# Mutating an antibody Fv against Mini-ribonuclease 3

The target was Mini-ribonuclease 3 from Bacillota: MEVDSKLSNTTALAYIGDAVYELYVREYVMERGGVRVDRINRMAISFVKADAQALAARGLMEDFLTEEELRLLKRARNHTRTSKPRGSTPIDYKLATGLEALVGYLYLSGNKERCDEVIARAIRLIEEGRE

The starting Fv, numbered sequentially along each chain, was: VH: QVQLVQSGAEVKKPGSSVKVSCKASGYTFTDSTISWVRQAPGQGLEYLGYIRVKRGRTNYNEKFKGRVTITADKSTSTAYMELSSLRSEDTAVYYCARERLGTAPGSAFDVWGQGTMVTVSS VL: DVVMTQSPLSLPVTLGQPASISCRSSQSARFTPDLILLNWFQQRPGQSPRRLIYKASNLSSGVPDRFSGSGSGTDFTLKISRVEAEDVGVYYCMQNLLRPFTFGQGTKLEIK

Modelled complex:
């Protein structure tokens, strides 16, 4: 299947982006060093859970994304159905999927530098929201 | 031309407050974060905090807890830093600096204001 | 807070000779191998700071290519291949990965 076909399917983008985002988070928490594995797992969950990702998505949409990136995130968010129970809020699930689709897009299109930047900002935004 | 232009020097008494302005031009002010950094005479640089202009979200260095307030006025493209309960050790040059958004997270402080000397003396 | 330690604090250099400034962070400034949030600033006498290097090794617009940055997790170097008279000033490293953002103490470069 060609990369261009995958880049137009926001569900497929979110599928890949979920894994990529979690890999970055796990590397981030492990790089900080000096923690037990159970603590590392709790730290990682705090960044990947839907409400954290939704907070990051909202912040990214405010002022960091290019117009193209913003349109993609919004398209993935709007395409995501909420009829299935996924957690505390349906809008958080939609926004989290939008972020994951954006990450998947940047990863699959080979734009590693931008993928790094978006995820770094997302993590910063989540940390700011805890304060 | 991208510029940050700050208000003029101030002389203050201990216990008072100072509010320094930083007017931006040559770019879209709402597409930026404005940070504040100070430098005591003969000393190094010290980070105070920032404001993300578009939504007004702030972050402060805990060292200045409760004494620093950073704001922005979008209609005048101006950021402000207010430091309260001034002490003699707050005597410093205060700088504003920009992070341009939408390019790279590591591009912080690409443009600096000219600095504002604040002297706190009894 | 992340402590940024520069060495040397004073650096007298002969015109035309190379200069090297070290910066060590107490915690990693690396987000990924390609995204290292370490910056270098130059402050000429009587002026505001000016960014020279961002992301450890990227040259800012308008900065001469005799300046270069290197390093990775905790150990970073700023190099000037041939020192010129306008290079006199104080050089600061800064990390912007972990809040609060923190600067090194500064390195004063002077011409002998």
């Amino acid at each position: 299947m060609e990369v261009d076909s995958k880049l137009s399917n926001t569900t497929a983008l979110a599928y890949i982006g979920d894994a990529v985002y979690e890999l970055y988070v796990r590397e981030y928490v492990m790089e900080r060093g000096g923690v037990r594995v159970d603590r590392i797992n709790r730290m990682a969950i705090s960044f990947v859970k839907a409400d954290a990702q939704a907070l990051a998505a909202r912040g990214l949409m405010e002022d960091f994304l290019t117009e193209e990136e913003l349109r993609l995130l919004k398209r993935a968010r709007n395409h995501t159905r909420t009829s299935k129970p996924r957690g505390s809020t349906p809008i958080d699930y939609k926004l989290a999927t939008g972020l994951e689709a954006l990450v998947g897009y940047l990863y699959l299109s080979g734009n590693k530098e931008r993928c790094d930047e978006v995820i770094a900002r997302a993590i910063r935004l989540i940390e700011e929201g805890r304060e | 031309q991208v510029q940050l232009v700050q208000s003029g020097a101030e002389v203050k008494k201990p216990g008072s407050s100072v509010k320094v302005s930083c007017k931006a031009s040559g770019y879209t002010f709402t597409d930026s974060t404005i940070s504040w950094v100070r430098q005591a005479p003969g000393q190094g640089l010290e980070y105070l905090g920032y404001i993300r202009v578009k939504r007004g979200r702030t972050n402060y260095n805990e060292k200045f807890k409760g004494r620093v307030t950073i704001t922005a006025d979008k209609s005048t493209s101006t950021a402000y830093m207010e430091l309260s309960s001034l002490r003699s050790e707050d005597t410093a040059v205060y700088y504003c600096a920009r992070e341009r958004l939408g390019t790279a997270p590591g591009s912080a402080f690409d443009v600096w204001g000219q600095g504002t000397m604040v002297t706190v003396s009894s | 807070d992340v402590v940024m330690t520069q060495s040397p604090l004073s650096l007298p250099v002969t015109l035309g000779q190379p200069a090297s400034i070290s910066c060590r962070s107490s915690q990693s400034a690396r987000f990924t191998p390609d995204l290292i949030l370490l910056n270098w600033f130059q402050q000429r006498p009587g002026q505001s700071p000016r960014r020279l290097i961002y992301k450890a090794s990227n040259l800012s617009s308008g900065v001469p290519d005799r300046f270069s940055g290197s390093g990775s997790g905790t150990d970073f170097t700023l190099k000037i291949s041939r020192v010129e008279a306008e290079d006199v000033g104080v050089y600061y490293c800064m990390q912007n990965l972990l809040r609060p953002f923190t600067f090194g103490q500064g390195t004063k470069l002077e011409i002998k």

Every structure and every effect on binding described here was predicted by computation, not measured.

## Candidate 1: VH p.Leu101Asn

VH Leu101, in CDR-H3, rested against target Asp63. With asparagine there, the Fv outperformed the starting sequence in silico and became the working design.

Asn101 kept the contact with Asp63 and added a hydrogen bond to it. An amide was probably a better neighbor for that carboxylate than a hydrocarbon of similar size.

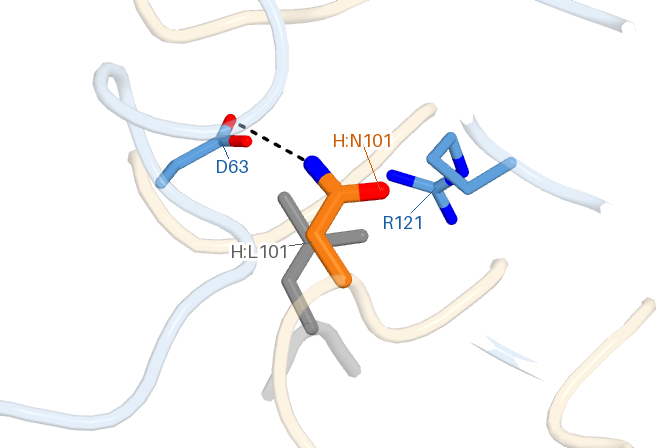
VH p.Leu101Asn beside target Asp63 and Arg121, with the old side chain in gray, the new one in orange and target residues in blue. Here and below, any dashes link polar atoms that lie close in one sampled model; the discussion ignores those that don't recur across predictions.

## Candidate 2: VL p.Thr32Ser

In CDR-L1, VL Thr32 lay against target Tyr24 and Asp116 and hydrogen-bonded to the latter. Serine left predicted binding about the same and was not carried forward.

The hydrogen bond survived, but the packing did not, and VL Ser28 lost its contact with target Glu31. Threonine's methyl group apparently contributed little.

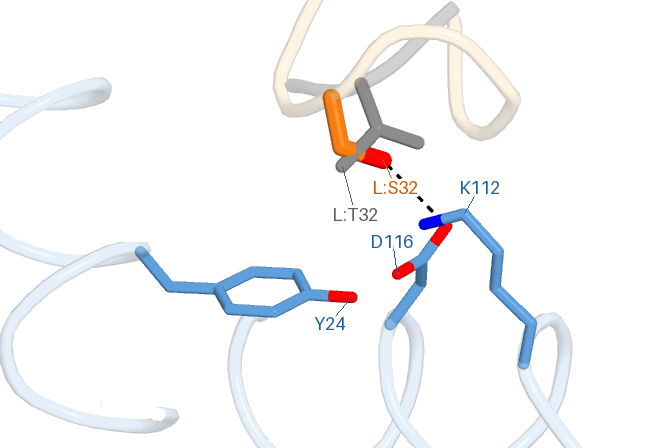
VL p.Thr32Ser with target Tyr24, Lys112 and Asp116.

## Candidate 3: VL p.Phe101His

VL Phe101, in CDR-L3, packed against target Arg124. Exchanging it for histidine was predicted to destabilize the complex severely, so phenylalanine stayed.

His101 only grazed Arg124. A phenyl ring offers arginine a broad surface to lie on, which the smaller, more polar imidazole probably could not match.

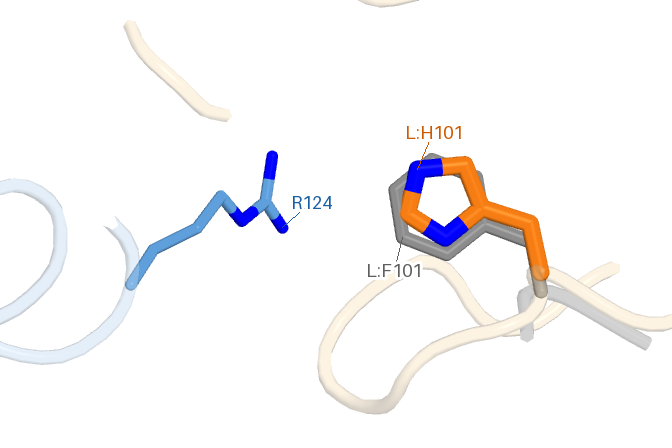
VL p.Phe101His next to target Arg124.

## Candidate 4: VL p.Leu35Trp

This mutation put tryptophan in place of VL Leu35, a CDR-L1 residue touching target Asp116. The candidate was a poorer predicted binder than the working design and was set aside.

Trp35 spread across target Asp116, Glu117 and Ala120, and VL Arg30 gained packing against target Glu31. However, VL Thr32 lost both its hydrogen bond and its packing with Asp116. The bulky indole may have cost its neighbor more than the added surface was worth.

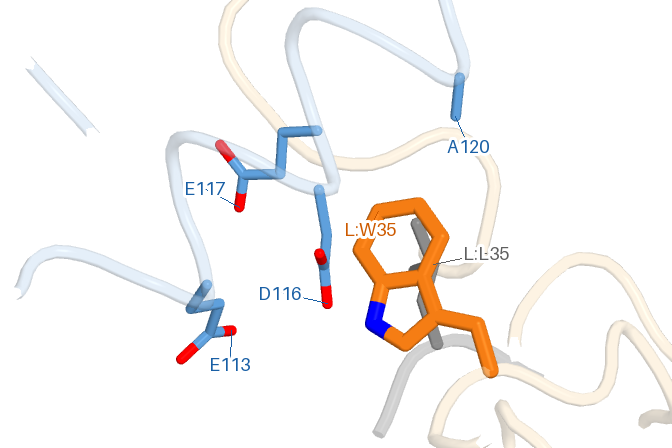
VL p.Leu35Trp with target Glu113, Asp116, Glu117 and Ala120.

## Candidate 5: VL p.Leu98Phe

VL Leu98 of CDR-L3 leaned on target Arg32. The phenylalanine variant underperformed in silico, and leucine was retained.

The ring contacted target Tyr28 as well as Arg32, but VL Ser28 came away from target Glu31, and VL Arg99 lost its hydrogen bond to the backbone of target Glu127. Making room for a larger side chain seemed to have disturbed polar contacts elsewhere.

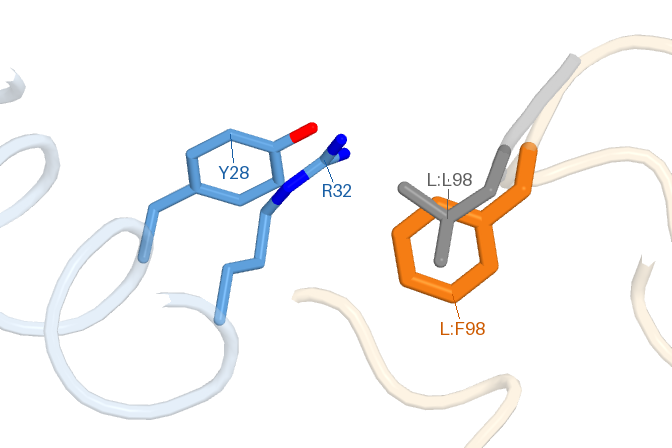
VL p.Leu98Phe alongside target Tyr28 and Arg32.

## Candidate 6: VL p.Phe101Leu

Here leucine replaced the VL Phe101 ring that lay against target Arg124. The result was a poorer predicted binder, and the working design stood.

Leu101 made no persistent contact with the target, and new backbone hydrogen bonds from VL Ser28 and Arg30 to target Arg32 did not compensate. Together with the histidine result, this suggested that the position needed the reach and flat nonpolar face of phenylalanine.

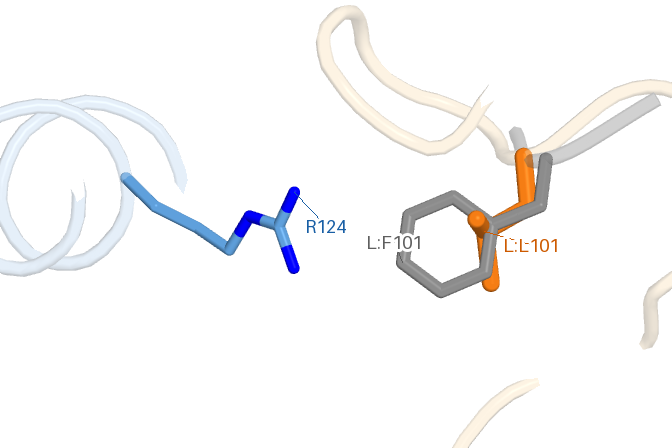
VL p.Phe101Leu shown with target Arg124.

## Candidate 7: VL p.Lys55Arg

VL Lys55, in CDR-L2, formed a salt bridge with target Glu113. Arginine performed on a par with it in silico and was not adopted.

Arg55 bridged to both target Glu113 and Glu117 and packed against the latter, while VL Ser28 lost its packing on target Glu31. Surface ion pairs compete with water, which may explain why the extra pairing brought no clear gain.

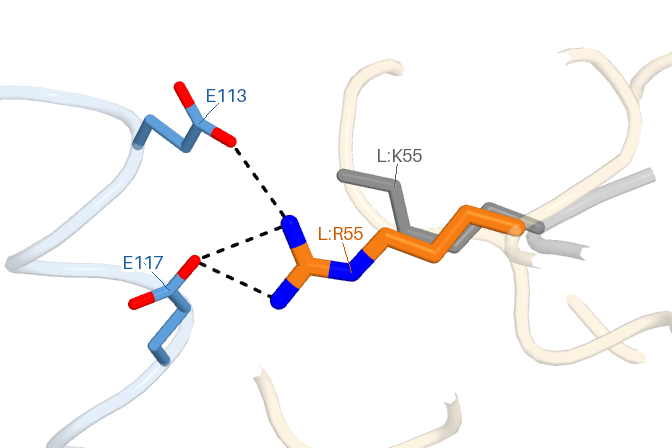
VL p.Lys55Arg with target Glu113 and Glu117.

## Candidate 8: VH p.Arg55Ser

In CDR-H2, VH Arg55 lay along target Glu62 and made a salt bridge with it. Shortening it to serine was predicted to stabilize the complex, and the mutation joined VH p.Leu101Asn in the working design.

Ser55 still touched Glu62 but gave up the salt bridge, so the contacts did not explain the gain. One possibility was relief of charge crowding in a loop that also carried VH Arg52, Lys54 and Arg57.

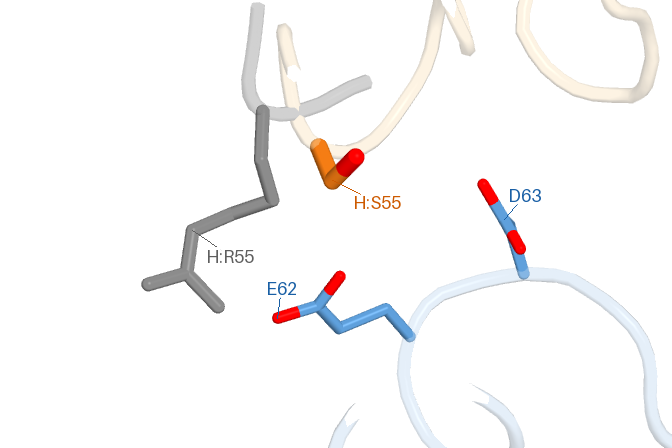
VH p.Arg55Ser near target Glu62 and Asp63.

## Candidate 9: VL p.Leu97Asp

VL Leu97, in CDR-L3, made only glancing contact with target Arg32 and Arg124. Aspartate underperformed by a wide margin in silico and was dropped.

Asp97 did form a salt bridge with Arg32, and other contacts appeared, including a bridge from VL Asp34 to target Lys112. But VL Phe31 lost its packing on target Asp116 and Ile119, and VL Thr32 its hydrogen bond to Asp116. The leucine may have mattered mainly by holding CDR-L1 in position.

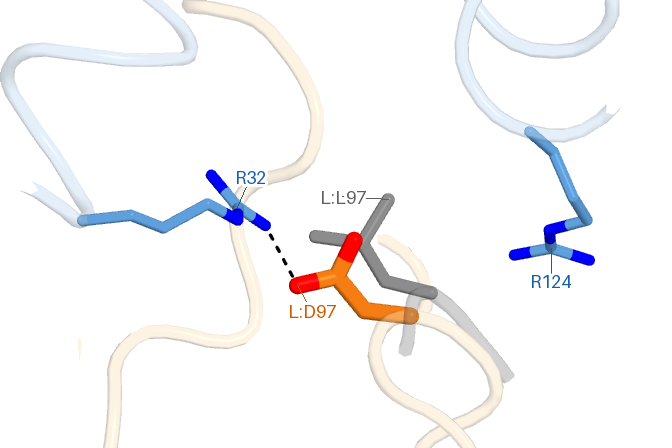
VL p.Leu97Asp with target Arg32 and Arg124.

## Candidate 10: VH p.Gly106Phe

VH Gly106, in CDR-H3, had no lasting contact with the target. Phenylalanine made the Fv a far better predicted binder and was added to the working design.

The ring settled against target Glu117, Ala120, Arg121 and Arg124, along one face of a helix. It most likely filled vacant space over the small alanine, bordered by the aliphatic stems of the charged residues. Elsewhere, VL Asp34 gained a salt bridge to target Lys112, and VL Lys55 lost its bridge to target Glu113.

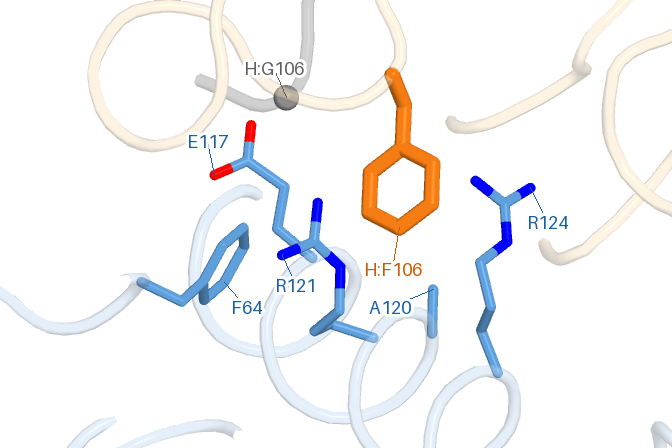
VH p.Gly106Phe among target Phe64, Glu117, Ala120, Arg121 and Arg124.

## Candidate 11: VL p.Leu37Phe

VL Leu37 of CDR-L1 just brushed target Arg124. Enlarging it to phenylalanine was predicted neither to stabilize nor to destabilize the complex appreciably, so leucine remained.

Phe37 only skimmed target Ala120 and Arg124, and the salt bridge between VL Asp34 and target Lys112 was lost. The ring apparently buried too little new surface to matter.

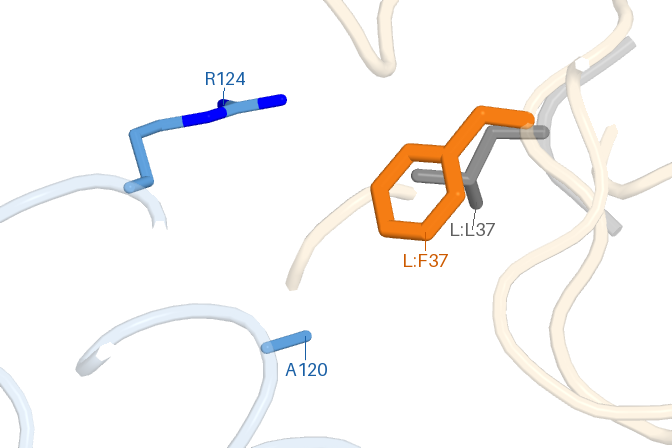
VL p.Leu37Phe with target Ala120 and Arg124.

## Candidate 12: VL p.Leu97Ser

Serine was substituted for VL Leu97, which lightly touched target Arg32 and Arg124. This mutation was predicted to destabilize the complex and was not kept.

Ser97 hydrogen-bonded to Arg32 and, through its backbone, to Arg124. VL Phe31 gained contact with Arg124 but lost target Tyr24 and Asp116, while VH Phe106 lost Arg124. Both polar replacements had thus altered the packing of VL Phe31, which supported a structural role for the leucine.

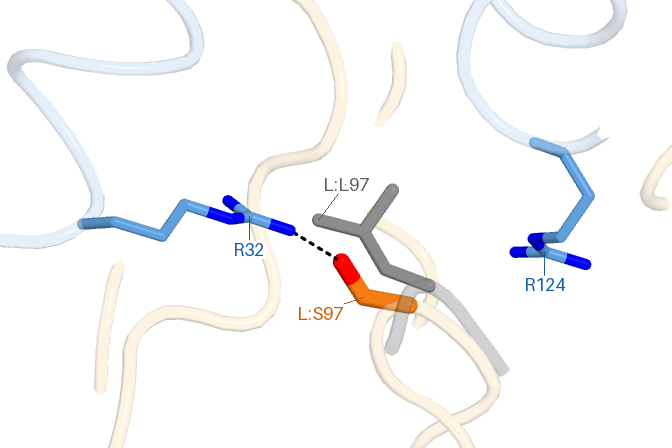
VL p.Leu97Ser beside target Arg32 and Arg124.

## Candidate 13: VL p.Arg99Tyr

VL Arg99, in CDR-L3, lay across target Glu127 and Glu128, hydrogen-bonded to the Glu127 backbone and formed a salt bridge with target Glu131. It also sat near the like charge of target Arg124. Tyrosine underperformed in silico, leaving the working design unchanged.

Tyr99 packed against Arg124 and Glu128 without the polar contacts. Their loss may have contributed, as may an awkward fit of the rigid ring.

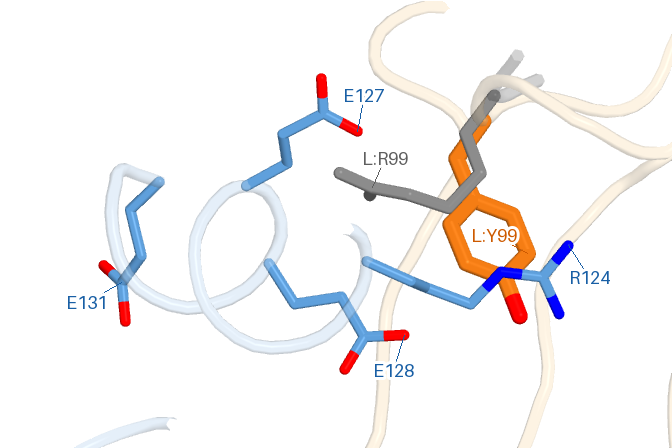
VL p.Arg99Tyr with target Arg124, Glu127, Glu128 and Glu131.

## Candidate 14: VL p.Arg99Leu

The same VL Arg99, with its contacts to target Glu127, Glu128 and Glu131, was changed to leucine. The candidate was a comparable predicted binder, and arginine was kept.

Leu99 touched only target Arg124. VH Phe106 lost contact with that residue, and VL Asp34 lost its bridge to target Lys112. The arginine's polar contacts therefore looked dispensable, perhaps because repulsion from Arg124 offset them. Tyrosine's penalty more plausibly came from its size or shape.

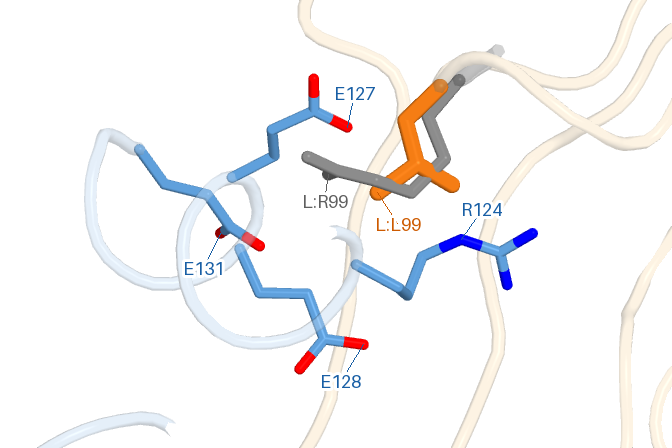
VL p.Arg99Leu with target Arg124, Glu127, Glu128 and Glu131.

## Candidate 15: VH p.Phe106Tyr

This mutation added a hydroxyl to VH Phe106, which covered target Glu117, Ala120, Arg121 and Arg124. The two rings performed about equally in silico, and phenylalanine stayed.

Tyr106 kept the packing on Glu117 and Ala120 and traded that on the arginines for a hydrogen bond to the Arg121 backbone. An aromatic ring over Glu117 and Ala120 seemed to be the important shared feature.

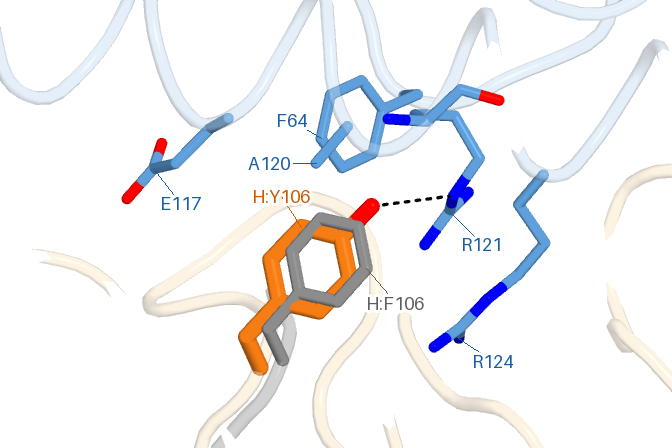
VH p.Phe106Tyr among target Phe64, Glu117, Ala120, Arg121 and Arg124.

## Candidate 16: VL p.Asn96Thr

VL Asn96, in CDR-L3, hydrogen-bonded through its backbone to target Arg124. Threonine made little difference to predicted binding and was not taken up.

The hydrogen bond persisted, although VH Phe106 lost its packing on Arg124. The position probably tolerated the swap because its contact came from the main chain.

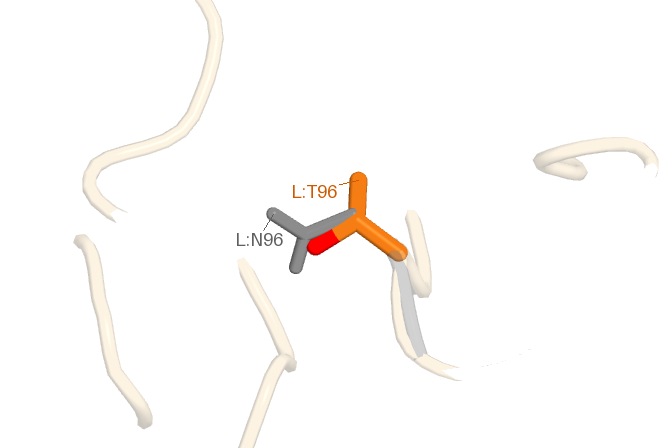
Close-up of VL p.Asn96Thr, with no target residue near enough to be drawn.

## The final design and what the predictions favored

The best design was candidate 10, carrying VH p.Arg55Ser + p.Leu101Asn + p.Gly106Phe with VL unchanged. It was a far better predicted binder than the starting Fv, and its interface was modelled with confidence.

Its sequence was: VH: QVQLVQSGAEVKKPGSSVKVSCKASGYTFTDSTISWVRQAPGQGLEYLGYIRVKSGRTNYNEKFKGRVTITADKSTSTAYMELSSLRSEDTAVYYCARERNGTAPFSAFDVWGQGTMVTVSS VL: DVVMTQSPLSLPVTLGQPASISCRSSQSARFTPDLILLNWFQQRPGQSPRRLIYKASNLSSGVPDRFSGSGSGTDFTLKISRVEAEDVGVYYCMQNLLRPFTFGQGTKLEIK

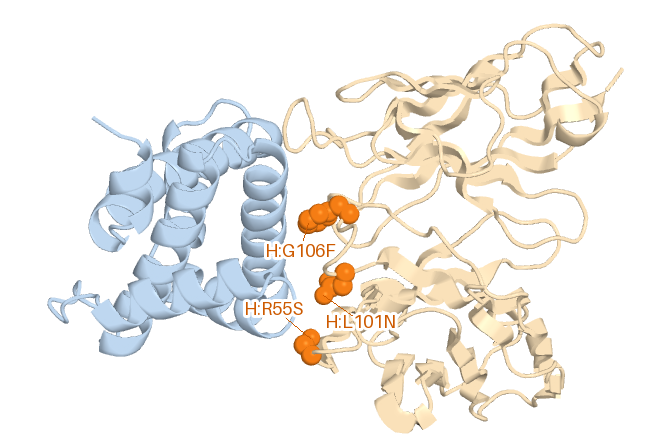
The whole final complex, with the target in pale blue, the Fv in pale orange and the side chains that differ from the start as orange spheres.

Above all, the predictions favored aromatic rings against the target helix that runs through Glu117, Ala120, Arg121 and Arg124. Phenylalanine or tyrosine served at VH 106, while phenylalanine at VL 101 was preferred to both histidine and leucine. VL Phe31, never itself mutated, spanned target Tyr24, Tyr28, Asp116, Ile119, Ala120 and Ile123, and appeared to rely on leucine at VL 97 for its placement.

Near target Glu62 and Asp63, the models preferred modest polar side chains: serine at VH 55 and asparagine at VH 101. Their surroundings could rearrange, since in the final complex Asn101 hydrogen-bonded to target Arg121 instead of Asp63, and VH Arg57 supplied the salt bridge to Glu62. The target's acidic C-terminal end was held by VH Tyr50 and Arg52 at Glu128 and VH Asn59 at Glu131, all untested, and by VL Arg99, where leucine did about as well.

The changes to avoid, according to the predictions, were larger aromatics at VL 35 and 98, tyrosine at VL 99, small polar residues at VL 97 and loss of the phenyl ring at VL 101. An extra salt bridge or hydrogen bond was no guarantee of improvement, and added bulk helped only where it appeared to fill empty space.